The surface covered by this antibody Fv lay across several strands of its target, a DUF7265 domain-containing protein from Ermolyevavirinae. It offered aromatic and aliphatic side chains, exposed backbone, and a flank bearing glutamates. Every structure and binding outcome described here was computed rather than measured.

Target sequence: MAYQIFSSDKKGIGEIIELPISPEYAHCFAGVRYFDSNDAQIIPSAGSVNIMAKHLTNNNYDEVVNADLDATEAGAEAEWGGNVTAVKVTPSSLAGTDLATYQLVVVQNLS

Starting design: VH: QITLKESGPTLVKPTQTLTLTCTVSGFSVKTAGIHWIRQPPGKALEWLGVIFLLGIVDYNAAFMSRLTITKDNSKNQVVLTMNNMDPVDTATYYCARTVGFMLTIEYWGQGTLVTVSS VL: DIQMTQSPSSLSASVGDRVTITCKASQDINTLLAWYQQKPGKAPKLLIYDASTRATGVPDRFSGSGYGTDFTFTISSLQPEDIATYFCQQSNYLDATFGQGTKLEIK

This is the structural model for those sequences.
């Protein structure tokens, strides 16, 4: 069973990321990368992101497993199951020297 | 400070079962996946499998009939069990953590050499 | 499975030389490739990720480039401490695959 890696576009540290997900993926997990103004990957000094998933059968976002990711912890992961059509990443109080953008990275099960 | 350490027997006879324990500190196995990777002497690294946050495991297809990976969140440990060892399974075994969801291995244990000899 | 073909398998060079190692993926992996250094008896050490980004604390004489299927790793001015085996690794799939390695020696 192969998990493929997929990344969102980068967004400014105050912007929400919304990323379409195919509902056919049975298992996904994700983390966030952060970048300075030169696109070098950095670790923020403060802040977090919240990840919510929109389910196929209703129009509501609900929190995923481990939805609040501490931005200062580079390996933090969140997780969700199937029947998800989109995820939304909401940044909160992100701070860091020359911190400019962030990106959702998703690892998804093709079957 | 993030560390991983492999422990278990260094000598195993053919057909026996290998059990290795990865003990981690500086992070919780509740919040990050733990990978097992091995390296036969003088050969390339081989990815064996990973255990995810919820205890779901993904195995290398070539080894999946012989592998079991489990974890104990309270001990901050992950256990690799490999059945029916053969001399070709002689290798250094590593546990490791990637940078998030990329397969880039940033934190490696020191490794433990397991010799399988008749 | 994505196969990683690395060349050359071994290389001998002098201190101060520019060293180049290549890695070819069997299918498009975008920029999702890493390079590792491994000294005898030690775990691998990450040098380059995302094809061209140096890991923290890695000297700037180490660099990487590439996109798609063809990737290059360069040591701009070889130092005595750079004797090691170097591996590429695709990071496009969770089931990691590694190149067979390039053994680098100083002559």
């Amino acid at each position: 069973m192969a998990y493929q890696i997929f990344s969102s576009d980068k967004k400014g540290i105050g912007e929400i990321i919304e990323l379409p997900i195919s509902p056919e993926y049975a298992h996904c997990f994700a983390g966030v990368r952060y970048f300075d103004s030169n696109d070098a990957q950095i670790i923020p000094s403060a802040g977090s992101v919240n990840i919510m998933a929109k389910h196929l059968t209703n129009n509501n976002y609900d929190e995923v497993v481990n939805a609040d990711l501490d931005a200062t912890e580079a390996g933090a992961e969140a997780e969700w199951g199937g029947n998800v059509t989109a995820v939304k990443v909401t940044p909160s109080s992100l701070a860091g020297t020359d911190l400019a953008t962030y990106q959702l990275v998703v690892v998804q099960n093709l079957s | 400070q993030i560390t991983l350490k492999e422990s278990g027997p260094t000598l195993v006879k053919p057909t026996q079962t290998l059990t290795l324990t990865c003990t981690v500190s500086g992070f919780s196995v509740k919040t990050a996946g733990i990978h097992w990777i091995r390296q036969p002497p003088g050969k390339a690294l081989e990815w064996l499998g990973v255990i995810f946050l919820l205890g779901i495991v993904d195995y290398n297809a070539a080894f999946m009939s012989r592998l079991t990976i489990t974890k104990d969140n309270s001990k901050n440990q992950v256990v690799l069990t490999m059945n029916n060892m053969d001399p070709v399974d002689t290798a250094t075994y590593y546990c490791a953590r990637t940078v998030g969801f990329m397969l880039t291995i940033e934190y490696w244990g020191q490794g433990t050499l397991v010799t399988v000899s008749s | 499975d994505i196969q990683m073909t690395q060349s050359p398998s071994s290389l001998s060079a002098s201190v101060g030389d520019r060293v180049t190692i290549t890695c070819k993926a069997s299918q498009d992996i975008n920029t999702l490739l890493a390079w590792y250094q491994q000294k005898p008896g030690k775990a691998p050490k990450l040098l380059i990720y995302d094809a061209s980004t140096r890991a923290t604390g890695v000297p700037d004489r180490f660099s990487g480039s590439g996109y798609g299927t063809d990737f290059t790793f360069t040591i701009s001015s070889l130092q005595p401490e750079d004797i090691a085996t170097y591996f590429c690794q695709q990071s496009n799939y969770l089931d990691a695959t590694f190149g067979q390695g390039t053994k680098l020696e100083i002559k």

Numbering runs sequentially along each chain, not by an antibody scheme. Initially, heavy-chain F101 in CDR-H3 lay on a largely nonpolar patch around target F29, V105 and V107. CDR-H2 met target Y3, H27, F29, E77 and E79, while CDR-L3 paired its backbone with that of target Y3 and I5.

As far as predicted binding went, the first candidate, light-chain L94I, was detrimental. The CDR-L3 leucine had rested against target Y3 and shared a backbone hydrogen bond with it. Isoleucine touched target Y3 and F29 but lost that bond, and heavy-chain contacts shifted too. Branching next to the backbone may have disturbed the pairing, so leucine stayed.

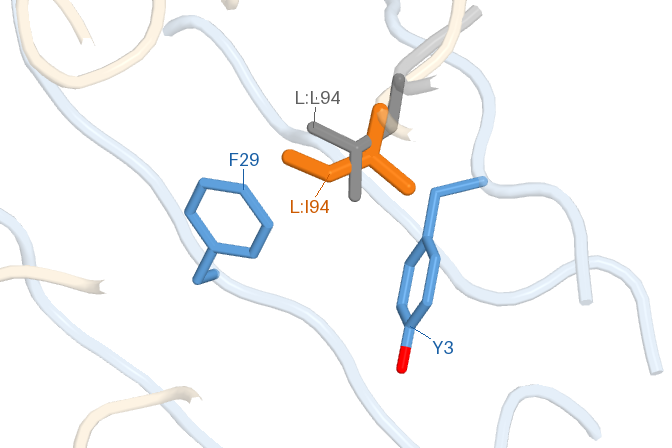
Light-chain L94I beside target Y3 and F29, with the old side chain gray, the new one orange and target residues blue. These views use one predicted model apiece and draw its polar contacts as dashes; the text counts only contacts that most of the models share.

When heavy-chain L53E was introduced into the starting design, predicted binding declined sharply. This CDR-H2 leucine had lain against target E77, whereas the mutant could not be placed reliably. A negative charge so near target E77 and E79 was probably repelled.

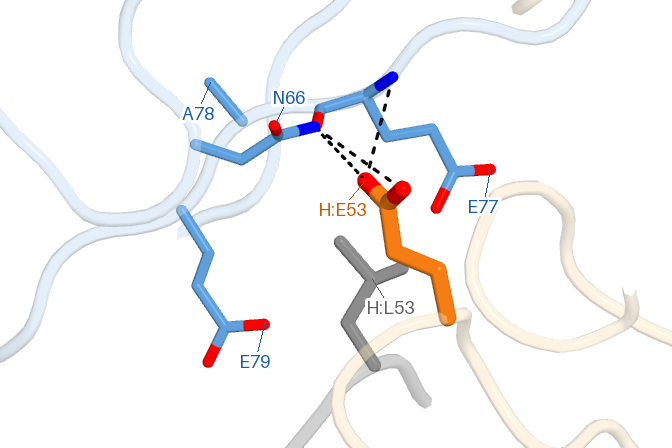
Heavy-chain L53E with target N66, E77, A78 and E79.

With the starting design still the baseline, heavy-chain T98L raised predicted affinity and was carried forward. Neither residue at this CDR-H3 position touched the target consistently. Elsewhere, however, the backbones of heavy-chain T31 and G33 gained hydrogen bonds to target E77, and that of heavy-chain L53 bonded to target E79, although heavy-chain F101 left target V107. The benefit seemed indirect, perhaps from better seating of neighbouring loops.

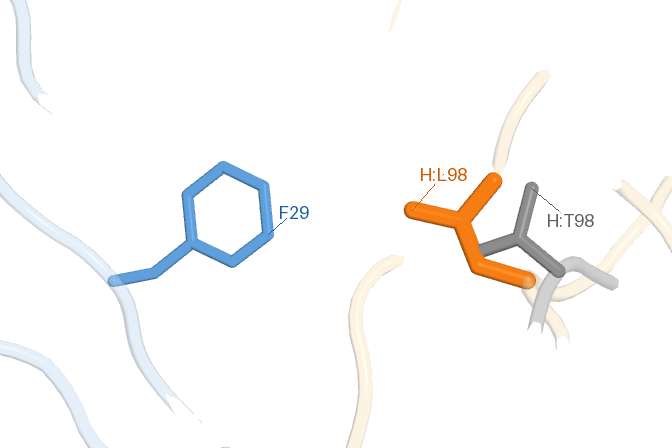
Heavy-chain T98L with target F29.

For modelled binding, heavy-chain G100F was detrimental. The CDR-H3 glycine had only grazed target G75, while phenylalanine spread over target F29, A30, G31, E77, V105 and V107. Meanwhile heavy-chain F101 lost target G31, G75 and V105. The new ring apparently rearranged the loop at a cost that its own contacts did not repay.

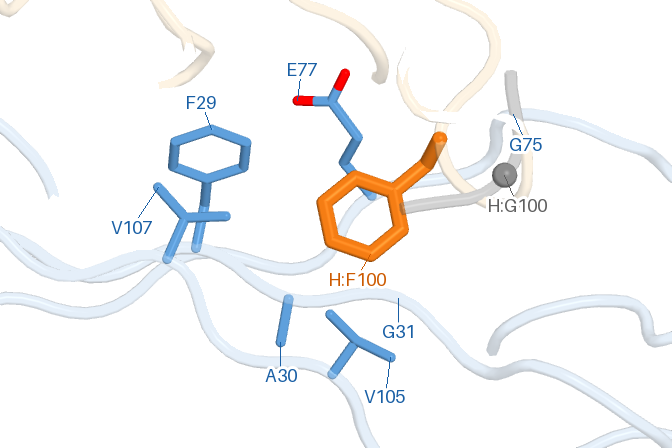
Heavy-chain G100F among target F29, A30, G31, G75, E77, V105 and V107.

Light-chain Y93S was flagged for a predicted loss of affinity. The CDR-L3 tyrosine had leaned on target Q4, but serine merely brushed target Y3, and the backbone hydrogen bond between light-chain N92 and target I5 disappeared. The broad ring may have held this stretch in position for pairing.

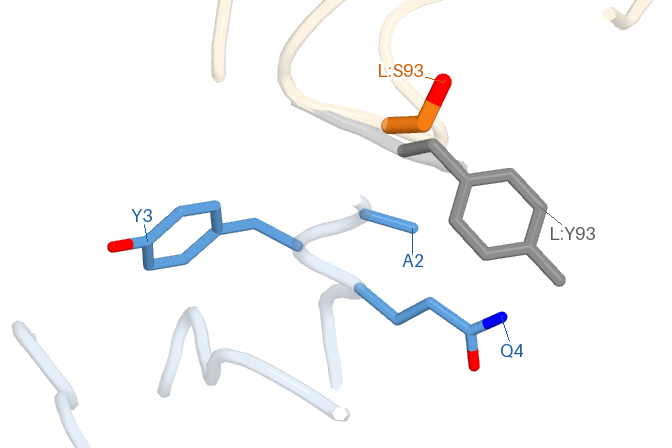
Light-chain Y93S near target A2, Y3 and Q4.

The candidate with heavy-chain L103Q was expected to bind less avidly than the best design so far. Leucine in CDR-H3 had covered target I5 and V107, whereas glutamine lay against target G75 instead. A polar amide was presumably a poor partner for the hydrophobic side chains that leucine had shielded from water.

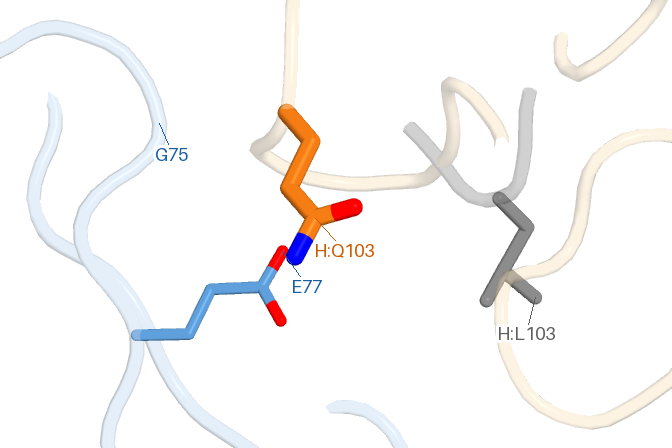
Heavy-chain L103Q with target G75 and E77, the old binder laid onto the new pose.

As far as computed binding went, heavy-chain L53N/R97H with light-chain L94M was severely detrimental. Previously, heavy-chain L53 had engaged target V65, N66, E77 and E79, heavy-chain R97 in CDR-H3 had hydrogen-bonded to the backbone of target A74, and light-chain L94 had held target Y3 and F29. No dependable binding arrangement emerged for the mutant, and the loss could not be assigned to any single mutation.

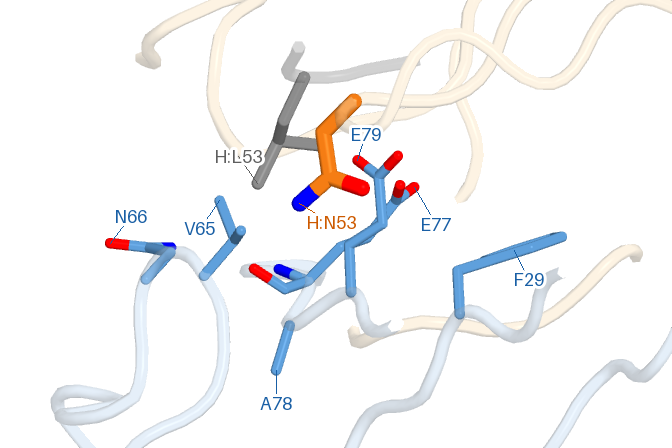
Heavy-chain L53N with target F29, V65, N66, E77, A78 and E79, the variant laid onto the earlier design's pose.

When light-chain Y93L entered the best design so far, predicted binding fell steeply. Like serine, leucine gave up target Q4 and scarcely reached target Y3, and light-chain N92 again lost its bond to target I5. Heavy-chain F101 and L103 also parted from target G75 and V107, respectively. Hydrophobic bulk alone did not seem to replace the tyrosine ring.

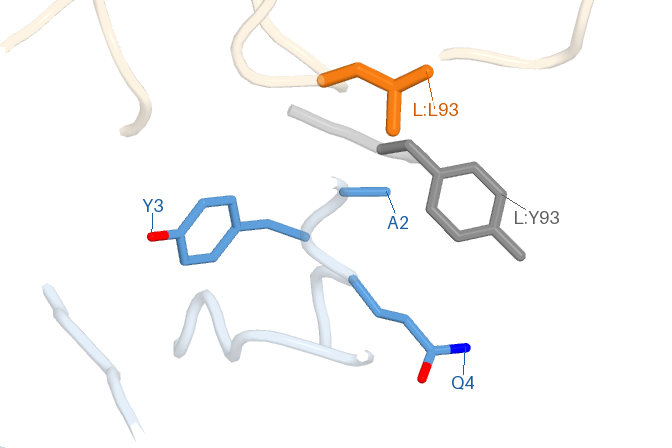
Light-chain Y93L near target A2, Y3 and Q4.

Against the same baseline, light-chain L94W greatly lowered predicted affinity. Leucine had fitted against target Y3 and F29 while keeping its backbone bond, but with tryptophan the binder's placement became uncertain. Together with the isoleucine result, this suggested a site sensitive to shape, tolerating neither a shifted branch nor a large ring.

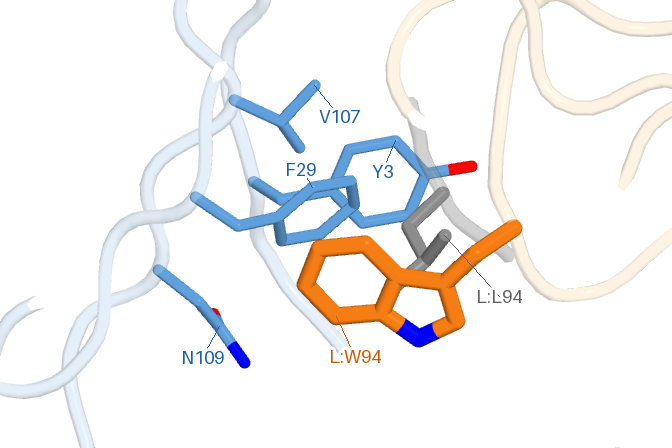
Light-chain L94W with target Y3, F29, V107 and N109.

For predicted binding, heavy-chain F27I was harmful. Neither residue at this CDR-H1 position made lasting contact with the target. Heavy-chain T31 gained target N66 and heavy-chain R97 bonded to the backbone of target G75, but light-chain N92 lost its bond to target I5. These indirect changes offered no clear explanation, although phenylalanine may have supported the loop's fold.

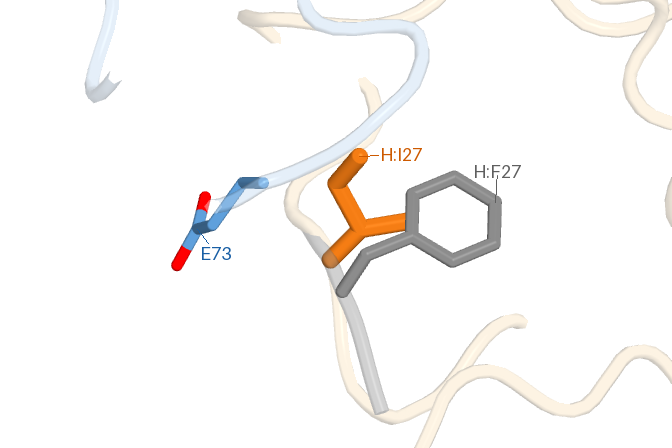
Heavy-chain F27I with target E73.

Heavy-chain V99S was flagged for a predicted gain in affinity, and it joined T98L in the best design so far. The CDR-H3 valine had no persistent target partner, and serine only skimmed target G75. Heavy-chain F101 and M102 actually lost contact with target G75 and R33, respectively. The contacts did not explain the gain; a smaller, polar residue may simply have suited the loop.

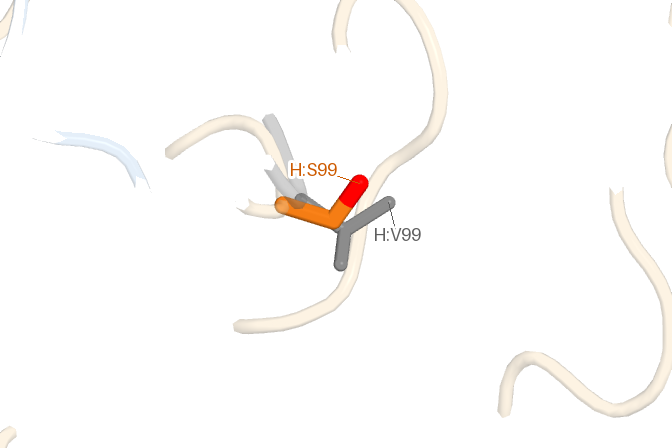
Heavy-chain V99S, with no target residue close enough to be drawn.

The candidate with heavy-chain T31K/I56R and light-chain L32Y was expected to bind more avidly than the best design so far, and all three mutations were kept. In CDR-H1, lysine exchanged threonine's contact with target N66 for a salt bridge to target E73, preserving the backbone bond to target E77. In CDR-H2, arginine retained isoleucine's contact with target H27 and added a hydrogen bond to target Y3. In CDR-L1, tyrosine lay against target I5, as leucine had. The long, basic side chains plausibly helped by reaching new polar partners, but no mutation was tested alone.

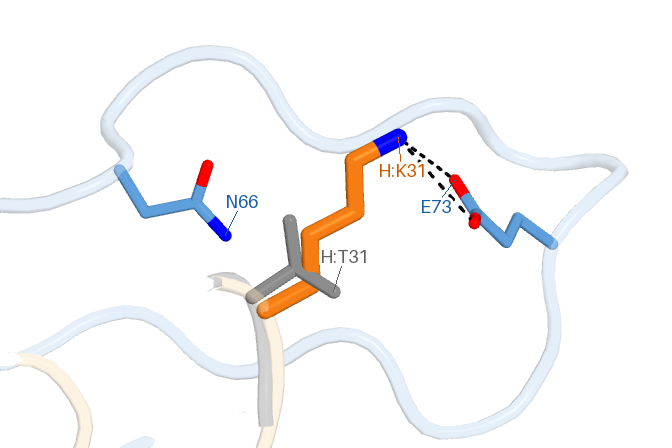
Heavy-chain T31K with target N66 and E73.

As far as predicted binding went, adding heavy-chain A32S to this new design was detrimental. The CDR-H1 alanine had nestled against target E77. Serine kept that contact and added hydrogen bonds to target E77 and the backbone of target G75, so the contacts alone did not account for the decline. Removing a hydroxyl from water may have cost more than the new bonds returned.

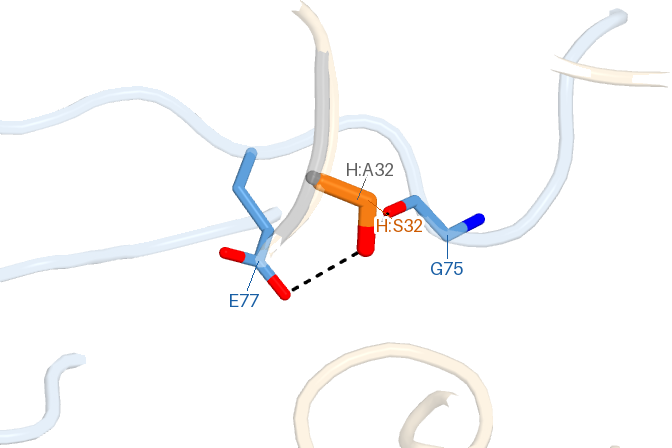
Heavy-chain A32S with target G75 and E77.

When heavy-chain L98I and light-chain Y49I/N92S were introduced together, modelled binding declined. Heavy-chain L98 by now touched target F29, as did its replacement, and light-chain S92 preserved the backbone bond to target I5. In the framework, however, light-chain I49 could not reproduce tyrosine's hydrogen bond to target Q41. That loss may have outweighed new contacts by heavy-chain F101 and M102, though the combined mutations left the cause open.

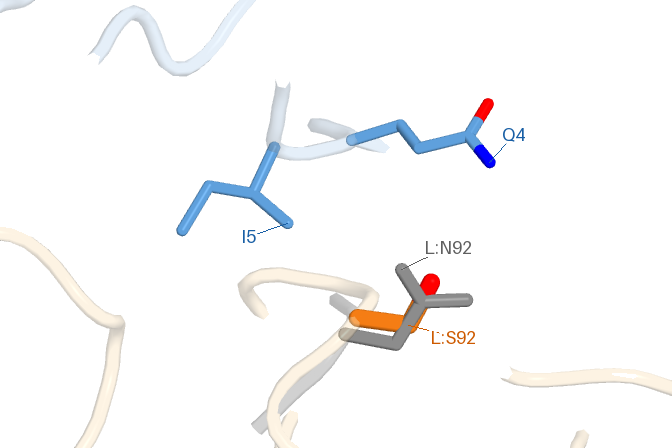
Light-chain N92S with target Q4 and I5.

With the best design so far as the baseline, heavy-chain G100F again lowered predicted affinity. Glycine's faint contact with target G75 gave way to a ring covering the same patch as before, plus a backbone hydrogen bond to target R33. Despite further gains elsewhere, heavy-chain L103 left target I5 and V107, and heavy-chain L54 lost its backbone bond to target E79. In both backgrounds, making room for phenylalanine appeared to disrupt existing contacts.

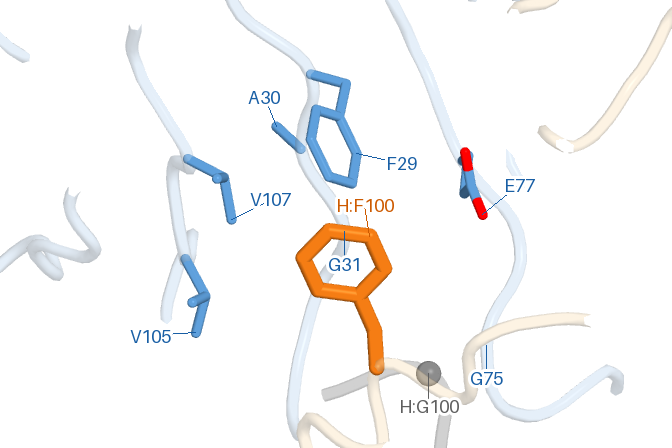
Heavy-chain G100F with target F29, A30, G31, G75, E77, V105 and V107.

The overall best design carried heavy-chain T31K/I56R/T98L/V99S and light-chain L32Y, and its predicted binding was far better than that of the start.

Final design: VH: QITLKESGPTLVKPTQTLTLTCTVSGFSVKKAGIHWIRQPPGKALEWLGVIFLLGRVDYNAAFMSRLTITKDNSKNQVVLTMNNMDPVDTATYYCARLSGFMLTIEYWGQGTLVTVSS VL: DIQMTQSPSSLSASVGDRVTITCKASQDINTYLAWYQQKPGKAPKLLIYDASTRATGVPDRFSGSGYGTDFTFTISSLQPEDIATYFCQQSNYLDATFGQGTKLEIK

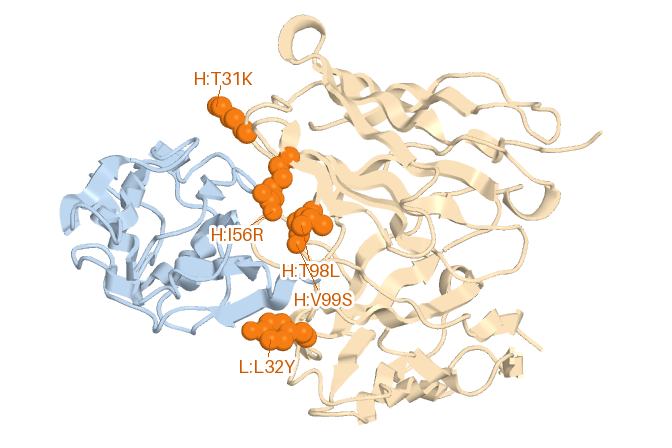
The whole final complex, with the target pale blue, the binder pale orange and side chains that differ from the start as orange spheres.

Taken together, the predictions favored backbone pairing supported by closely fitting side chains. Light-chain positions 92 and 94 paired with target I5 and Y3, with tyrosine preferred at light-chain 93 and leucine at 94. Nonpolar heavy-chain F52, L98 and L103 covered the area around target F29, I5 and V107. Near target E77 and E79, the favored design used backbone hydrogen bonds from heavy-chain positions 31, 33 and 54, while keeping heavy-chain A32 and L53 nonpolar. Long polar side chains completed the interface: heavy-chain K31, R56 and R97 reached target E73, Y3 and A74, respectively, and light-chain Y49 reached target Q41.

The predictions also favored heavy-chain F27, S99 and G100, probably for loop shape. They argued against an acid at heavy-chain 53, polar replacements at heavy-chain 32 or 103, a large ring at heavy-chain 100 or light-chain 94, and loss of the ring at light-chain 93.